# Side-chain edits in a minibinder against TsaB

The binder covered a largely helical surface of TsaB from Candidatus Kuenenbacteria, the dimerization subunit of a tRNA threonylcarbamoyltransferase complex. Threonines and nonpolar side chains lined this surface, with lysines and arginines around its rim. All structures and binding outcomes described here were predicted in silico, and none was measured.

Target sequence: MILFINTASSENITLALLDGKGEILVKKKIAAKYKQSEKLLVGIDRLMGGRKNLKKLIGIIAVKGPGSFTALRIGITTANTMAFGLRIPVVGVTDGLLEKLIKEGVSNLKKAKVGNYVMPEYGAEPNITTKKQ

Starting 81-residue binder: MLKITLERDGDTAKIYFNDGKQTLIIPVKVGDKEFEKLKEVPVENADDPDEKLDEKLDRVLKILKEIIEIMEKEEEKKKKQ

Co-folded model of the target and the binder:
């Protein structure tokens, strides 16, 4: 399964669970004007049907921008840290229509390696994550 | 094999995640209270080779929760100032 995380909006979170081909299995949109960090983690837990199912993930797709700076940072950090803990690839996609983002993300995951991380698209060099060993 | 370490440099803390094959570094802005709370998460660990994979993932997710809460609180502070 593939987890899709979009926190580009400061007002809501879009989560989706995909099969290996990128077909949507489950989708949730969560109102998150307040307590975004809590709602993101709870939302992922509920979407997966419990923490045990996180191990079934084979990749994570995170929106890296454009959007709210803090909201994106929360979503990107969550995706990168989960990918680290699960030892799975994570890729970034640029905000747009959900269907296009999923197609881009699934394509990018086919090329991705474990240990590479999503960098935010702020127009400056990212300094949140380092991956080279 | 999983190492989670904390480093503070001024108003910035860095959380280092390393498992022998990958390294993730997450910087956050912290005050003294935020840094002490971050230290209370069980991120300071002896490398325990008998630790189950579920327990390692749990530790990673616990520190993740604290990290993104710090990020959210920093935004709230800026709005009050």
């Amino acid at each position: 399964m593939i987890l899709f995380i979009n926190t580009a909006s400061s007002e809501n979170i879009t989560l989706a669970l995909l099969d290996g081909k990128g077909e949507i299995l489950v989708k949730k949109k969560i109102a998150a004007k307040y307590k975004q960090s809590e709602k993101l983690l709870v939302g992922i837990d509920r979407l997966m049907g419990g923490r045990k199912n996180l191990k079934k993930l084979i990749g994570i797709i995170a929106v890296k921008g454009p959007g709210s700076f803090t909201a994106l940072r929360i979503g990107i950090t969550t995706a990168n840290t989960m990918a680290f803990g699960l030892r799975i690839p994570v890729v970034g996609v640029t905000d747009g229509l959900l269907e296009k983002l999923i197609k881009e993300g699934v394509s990018n995951l086919k090329k991705a390696k474990v240990g590479n991380y999503v960098m935010p698209e702020y127009g400056a060099e990212p300094n949140i994550t380092t991956k080279k060993q | 094999m999983l190492k989670i370490t904390l480093e503070r440099d001024g108003d910035t803390a860095k959380i280092y995640f390393n498992d022998g094959k990958q390294t993730l570094i997450i910087p956050v802005k912290v005050g003294d209270k935020e840094f002490e709370k971050l230290k209370e998460v069980p991120v300071e660990n002896a490398d325990d080779p008998d630790e189950k994979l579920d327990e390692k993932l749990d530790r990673v997710l616990k520190i993740l929760k604290e990290i993104i809460e710090i990020m959210e609180k920093e935004e709230e502070k800026k709005k009050k100032q």

The binder's second helix lay across the target from R51 to T70, while its second and third strands and nearby loops covered the stretch around target T77, T81 and F84. A script chose the edits, all in the binder. Each mutant was made from, and compared with, the working design, meaning the best so far.

## L2F/E72A

Binder loop residue L2 touched target F84, and E72, in the second helix, hydrogen-bonded to target S37 and the backbone of K35, Q36 and S37. Predicted binding was essentially unchanged. F2 kept the F84 contact, whereas A72 only grazed target S37 and I74. The hydrogen bonds were apparently dispensable, unless the larger F2 offset their loss.

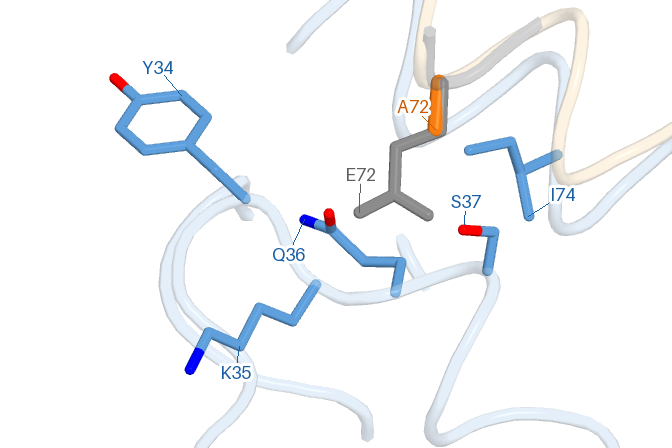
E72A near target K35, Q36 and S37, with the old side chain in gray, the new one in orange and target residues in blue. Only one of the repeated predictions is pictured each time, with dashes for its possible hydrogen bonds; the description keeps to bonds found in a majority of the models.

## E34L/M71A

Binder E34, in the first helix, had no lasting target contact, while M71, in the second, rested against target R73, I74 and T77. Predicted affinity was far lower, and no reliable binding arrangement emerged. Alanine probably could not fill methionine's space, although E34L may have contributed.

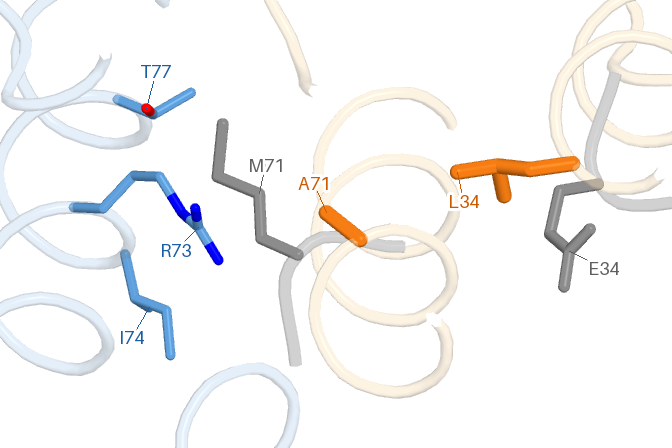
M71A and E34L, shown with target R73, I74 and T77.

## F17L/D54E/I68W

Binder F17, on the second strand, met target T81 and F84. In the second helix, D54 paired with target K55, and I68 nestled among target S37, L41, I74 and T77. The mutant underperformed badly in silico, leaving its placement uncertain. Tryptophan may have overfilled a snug site, and leucine lacked phenylalanine's broad ring.

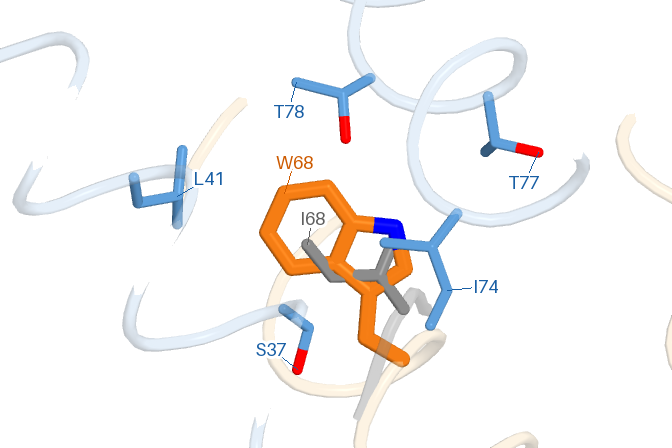
I68W among target S37, L41, I74 and T77.

## F17R/L61W/L64K

Along with the F17 contact to target T81 and F84, these edits altered binder helix residues L61, against target R51, and L64, against target L41, T77, T78 and T81. They were predicted to destabilize the complex severely, and no trustworthy structure resulted. Burying positive charges at formerly nonpolar positions was a plausible cause, as was tryptophan's bulk.

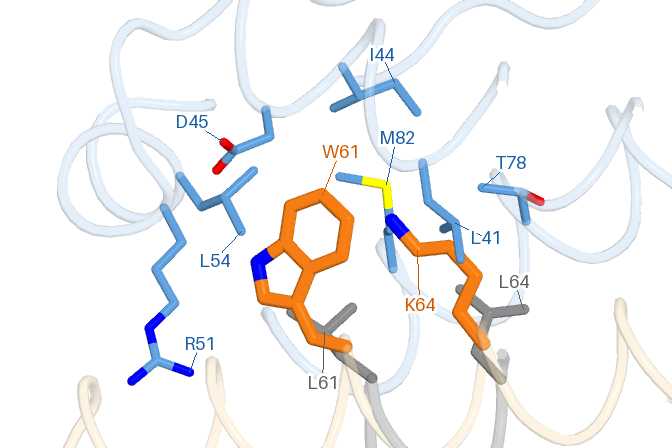
L64K and L61W near target L41, R51 and T78.

## V28Y/E75Q

Binder V28, on the third strand, only brushed target R73, and helix residue E75 hydrogen-bonded to target T70. Predicted binding was greatly reduced, with no dependable docking. The contacts did not explain this, since glutamine can also hydrogen-bond; valine may have supported the binder's own fold.

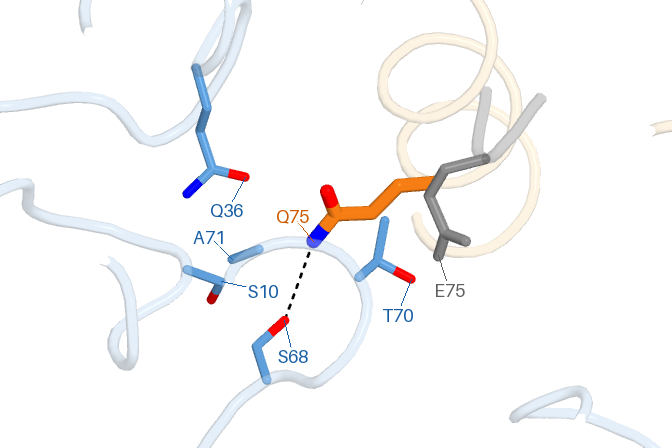
E75Q beside target T70 and S68.

## I25V/I68M

Binder strand residue I25 skimmed target I128 and T129, while I68 sat among target S37, L41, I74 and T77. Predicted affinity was lower. V25 made no persistent contact, and M68 retained S37 and L41 but lost I74 and T77. Flexible methionine probably fitted this hollow less well than branched isoleucine.

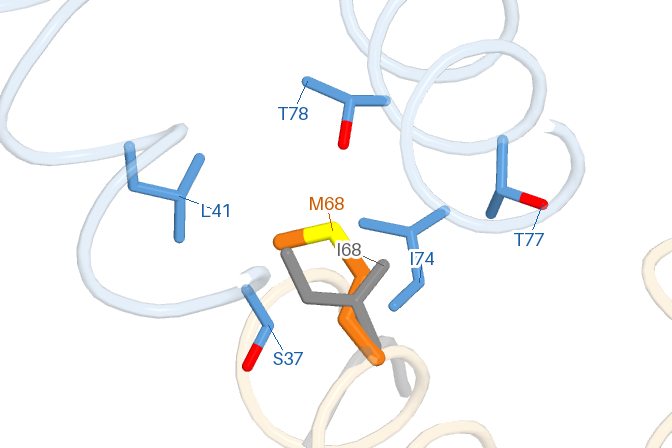
I68M with target S37, L41, I74 and T77.

## T23I/P42A

Binder T23, on the third strand, lightly touched target Y117, T130, K131 and Q133; P42, in the first helix, made no regular contact. The mutant outperformed the working design in silico and replaced it. I23 merely grazed target F84 and Y117, and A42 stayed off the interface. With little new contact, the gain may have been internal, since isoleucine suits strands and alanine suits helices.

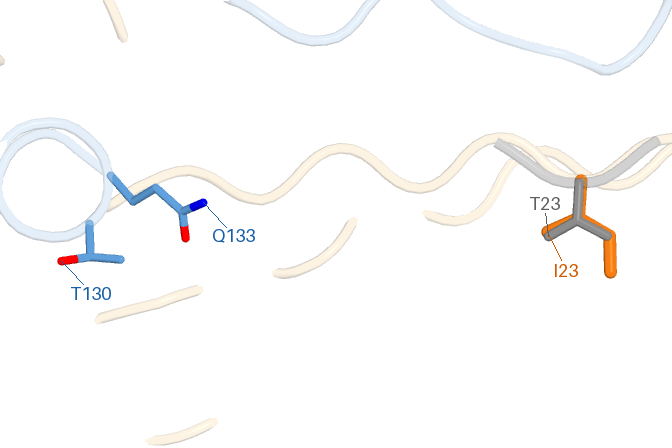
T23I near target T130 and Q133.

## F17S/Q22P

Binder F17 lay against target T81 and F84, and loop residue Q22 hydrogen-bonded to target Y117 and the F84 backbone. Predicted affinity fell steeply, and the binder could not be placed with confidence. Serine probably left a nonpolar patch uncovered, while proline may have distorted the loop.

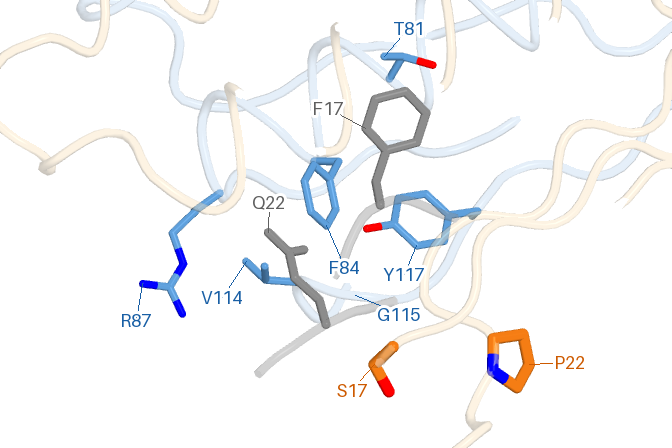
Q22P and F17S laid onto the earlier design's pose, near target T81, F84 and Y117.

## Q22M/V28N/K78Y

Binder Q22 bonded to target F84 and Y117, V28 skirted target R73, and K78, late in the second helix, had no stable contact. This mutant fared far worse in silico, without a well-defined complex. Methionine could not keep glutamine's hydrogen bonds, and asparagine may have weakened the strand, but the effects were inseparable.

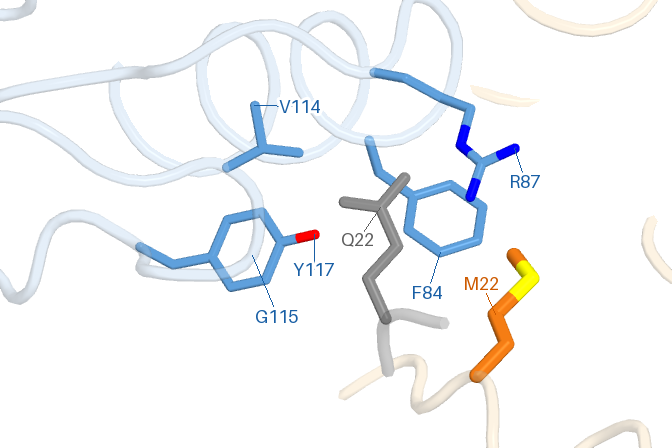
Q22M laid onto the earlier design's pose, near target F84 and Y117.

## L64M/E75D

Binder L64 now contacted target T77, T78 and T81, and E75 still bonded to target T70. Predicted binding stayed about level, and the edits were not kept. M64 traded target T77 for M82, while D75 preserved the hydrogen bond. Both replacements conserved the original chemistry, which probably explained the tolerance.

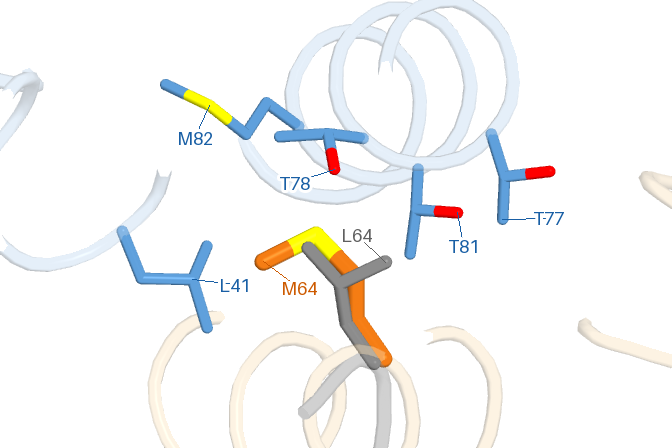
L64M with target T77, T78, T81 and M82.

## Q22P/L24V/M71A

Binder Q22 bonded to target F84 and Y117, strand residue L24 touched these and target N80 and T81, and M71 covered target R73, I74 and T77. Predicted binding was drastically reduced, with no settled orientation. Shortening two nonpolar side chains likely left gaps, perhaps compounded by proline in the loop.

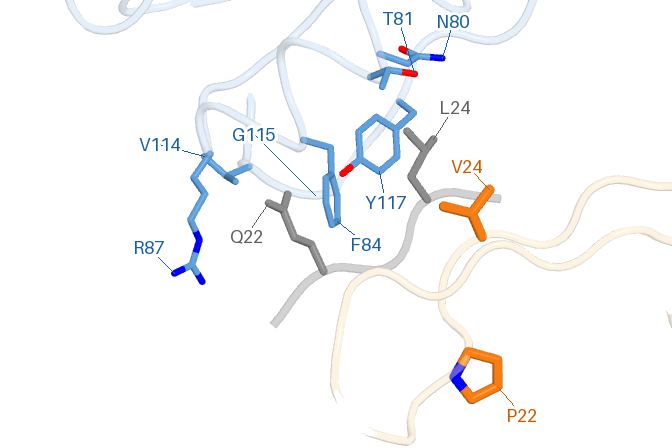
L24V and Q22P laid onto the earlier design's pose, near target N80, T81, F84 and Y117.

## V28A/L64Q

Binder V28 lay at the fringe of target R73, and L64 pressed against target T77, T78 and T81. The pair was predicted to destabilize the complex strongly, and the modelled placement was unreliable. Unlike methionine, glutamine would bring a polar amide against the threonine methyl groups, though losing V28 could also have been responsible.

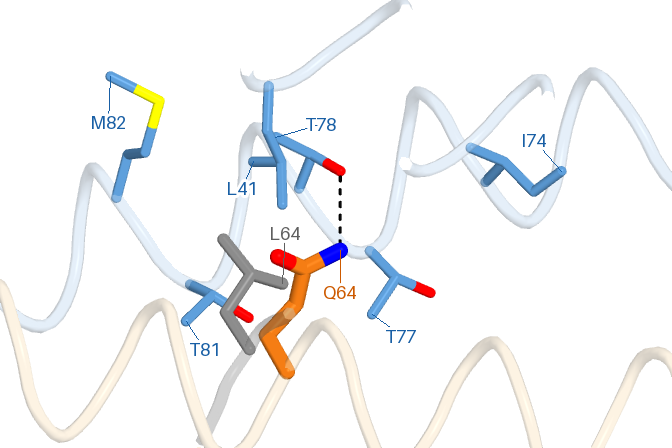
L64Q near target T77, T78 and T81.

## Q22N/K56Q

Binder Q22 hydrogen-bonded to target F84 and Y117, whereas K56, in the second helix, had no consistent partner. Predicted affinity was higher, and this mutant became the working design. N22 gave up those bonds and touched target G115, while Q56 hydrogen-bonded to target R87. Removing a positive charge near that arginine may have helped, although neither edit was tested alone.

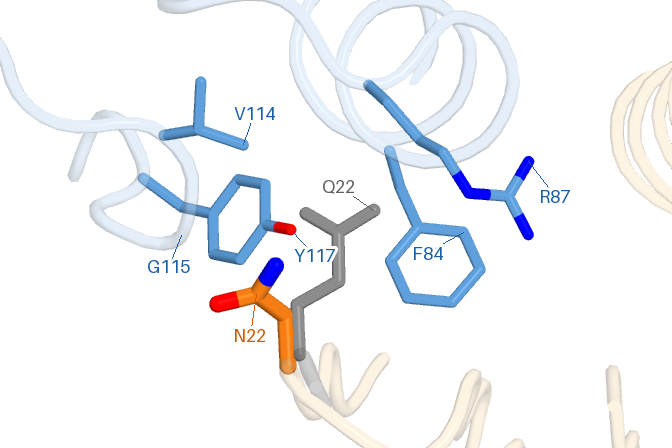
Q22N near target F84, G115 and Y117.

## I26M/Q56H/I68E

Binder strand residue I26 leaned on target T77, Q56 bonded to target R87, and I68 occupied the hollow beside target L41 and I74. The mutant underperformed by a wide margin in silico and yielded no credible complex. A carboxylate buried in that largely nonpolar hollow was the likeliest cause.

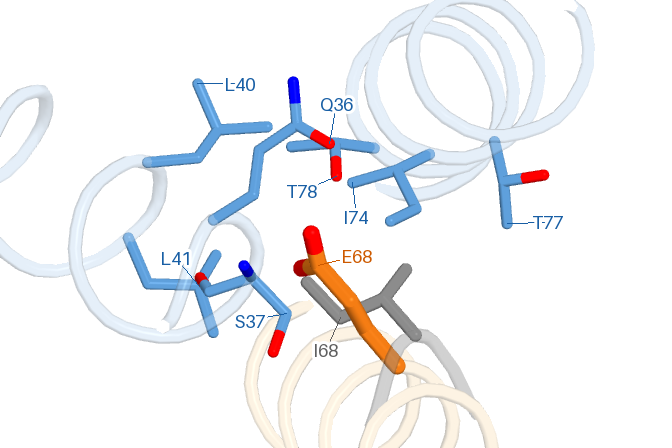
I68E laid onto the earlier design's pose, among target S37, L41, I74 and T77.

## F17V/L61V/M71K

Binder F17 contacted target T81 and F84, L61 met target R51, and M71 spanned target R73, I74 and T77. Predicted affinity dropped sharply, leaving the binding mode unresolved. The valines probably reached less far, and lysine would have placed a positive charge beside R73.

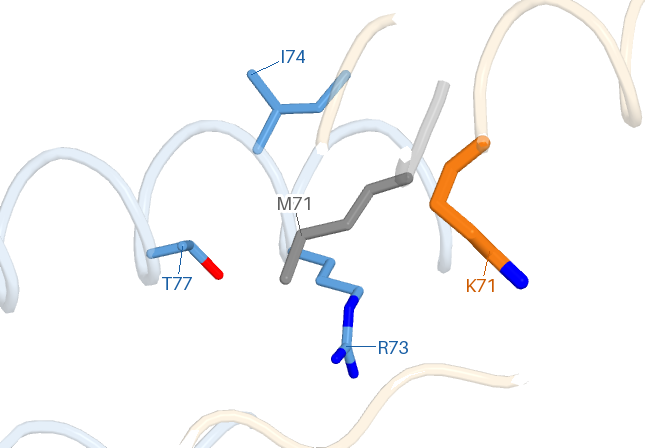
M71K beside target R73, I74 and T77.

## V28N/E75T

Binder V28 made glancing contact with target R73, and E75 bonded to target T70. Predicted binding was much reduced, and no convincing arrangement was found. Every V28 replacement had accompanied such a loss, suggesting a structural role, but threonine also lacked the charge that the tolerated D75 had kept.

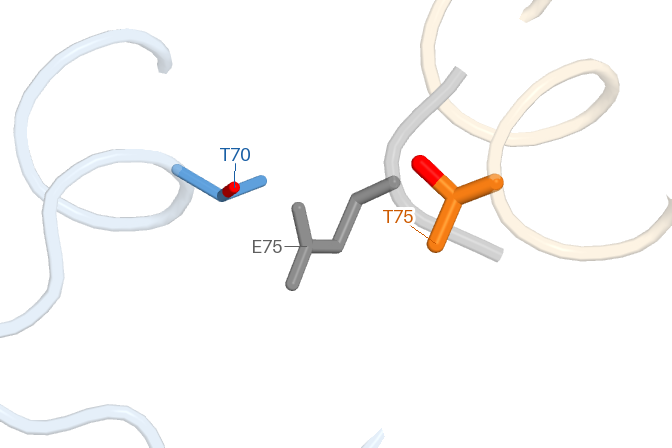
E75T beside target T70.

## D9T/I25E

Neither binder D9, on the first strand, nor I25, on the third, held a lasting target contact in the working design. Predicted binding hardly changed, and the mutant was set aside. T9 remained clear of the target and E25 only brushed target I128, consistent with both positions being peripheral.

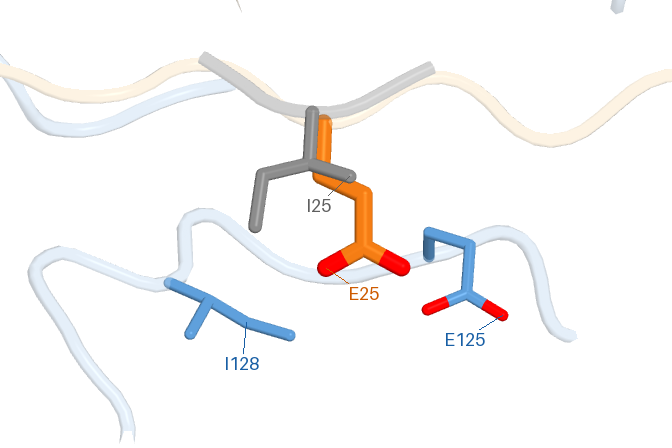
I25E near target E125 and I128.

## K21E/I25E/E34N

Binder K21 in a loop, I25 in the third strand and E34 in the first helix all lacked persistent target contacts. Predicted binding was improved, and the edits were carried forward. None of the new side chains engaged the target, although binder N22 gained contact with target F84. I25E had brought no gain alongside D9T, which pointed tentatively to the other edits. A more negative loop may have suited nearby target R87.

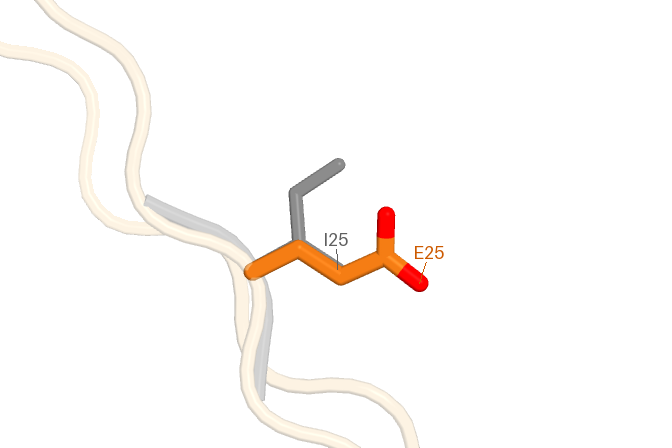
I25E, with no target residue close enough to be drawn.

## L24Y/V60A

Binder L24 lay against target N80, T81, F84 and Y117, and helix residue V60 against target T81 and F84. The mutant performed far worse in silico, with no secure placement. Tyrosine may have crowded this patch while alanine left it underfilled.

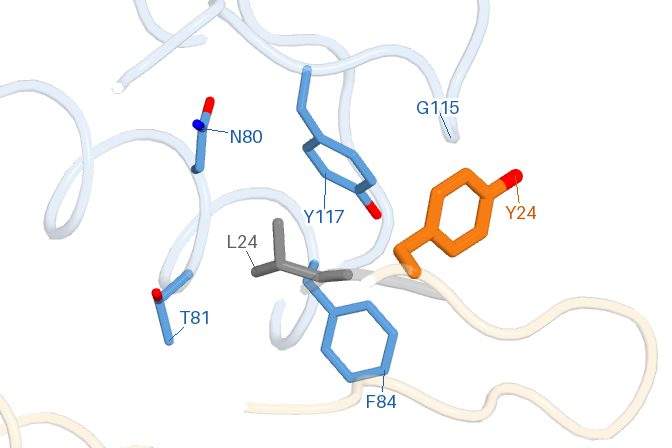
L24Y laid onto the earlier design's pose, near target N80, T81, F84 and Y117.

## The final design

The best design carried K21E/Q22N/T23I/I25E/E34N/P42A/K56Q. Its predicted binding was far better than the starting binder's, and its interface was modelled with confidence, although the Q56 hydrogen bond to target R87 no longer appeared.

Final sequence: MLKITLERDGDTAKIYFNDGENILEIPVKVGDKNFEKLKEVAVENADDPDEKLDEQLDRVLKILKEIIEIMEKEEEKKKKQ

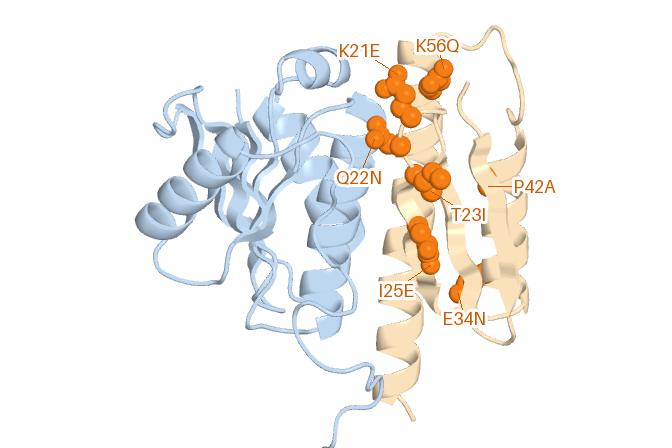
The final complex, with the target in pale blue, the binder in pale orange and side chains that differ from the start as orange spheres.

## What the target wants from a binder

The predictions favored an intact nonpolar face against target I74, T77, T78, T81 and F84, although combined edits left individual assignments tentative. On the binder, this meant aromatic F17, leucine at 24, leucine or methionine at 64, branched I68 and long, uncharged M71, supported by I26, L57, V60 and L61. V28 appeared worth keeping despite its minimal contact.

At the rim, the favored design paired binder D19, D54 and D58 with target R87, K55 and R51, respectively. Either acidic residue served at binder position 75 against target T70, while the hydrogen bonds of binder Q22 and E72 seemed less essential.

Predicted gains came from peripheral edits, including the removal of binder lysines near target R87. The predictions argued against charged or polar groups in the nonpolar face, against shrinking or markedly enlarging its side chains, and possibly against proline at binder position 22.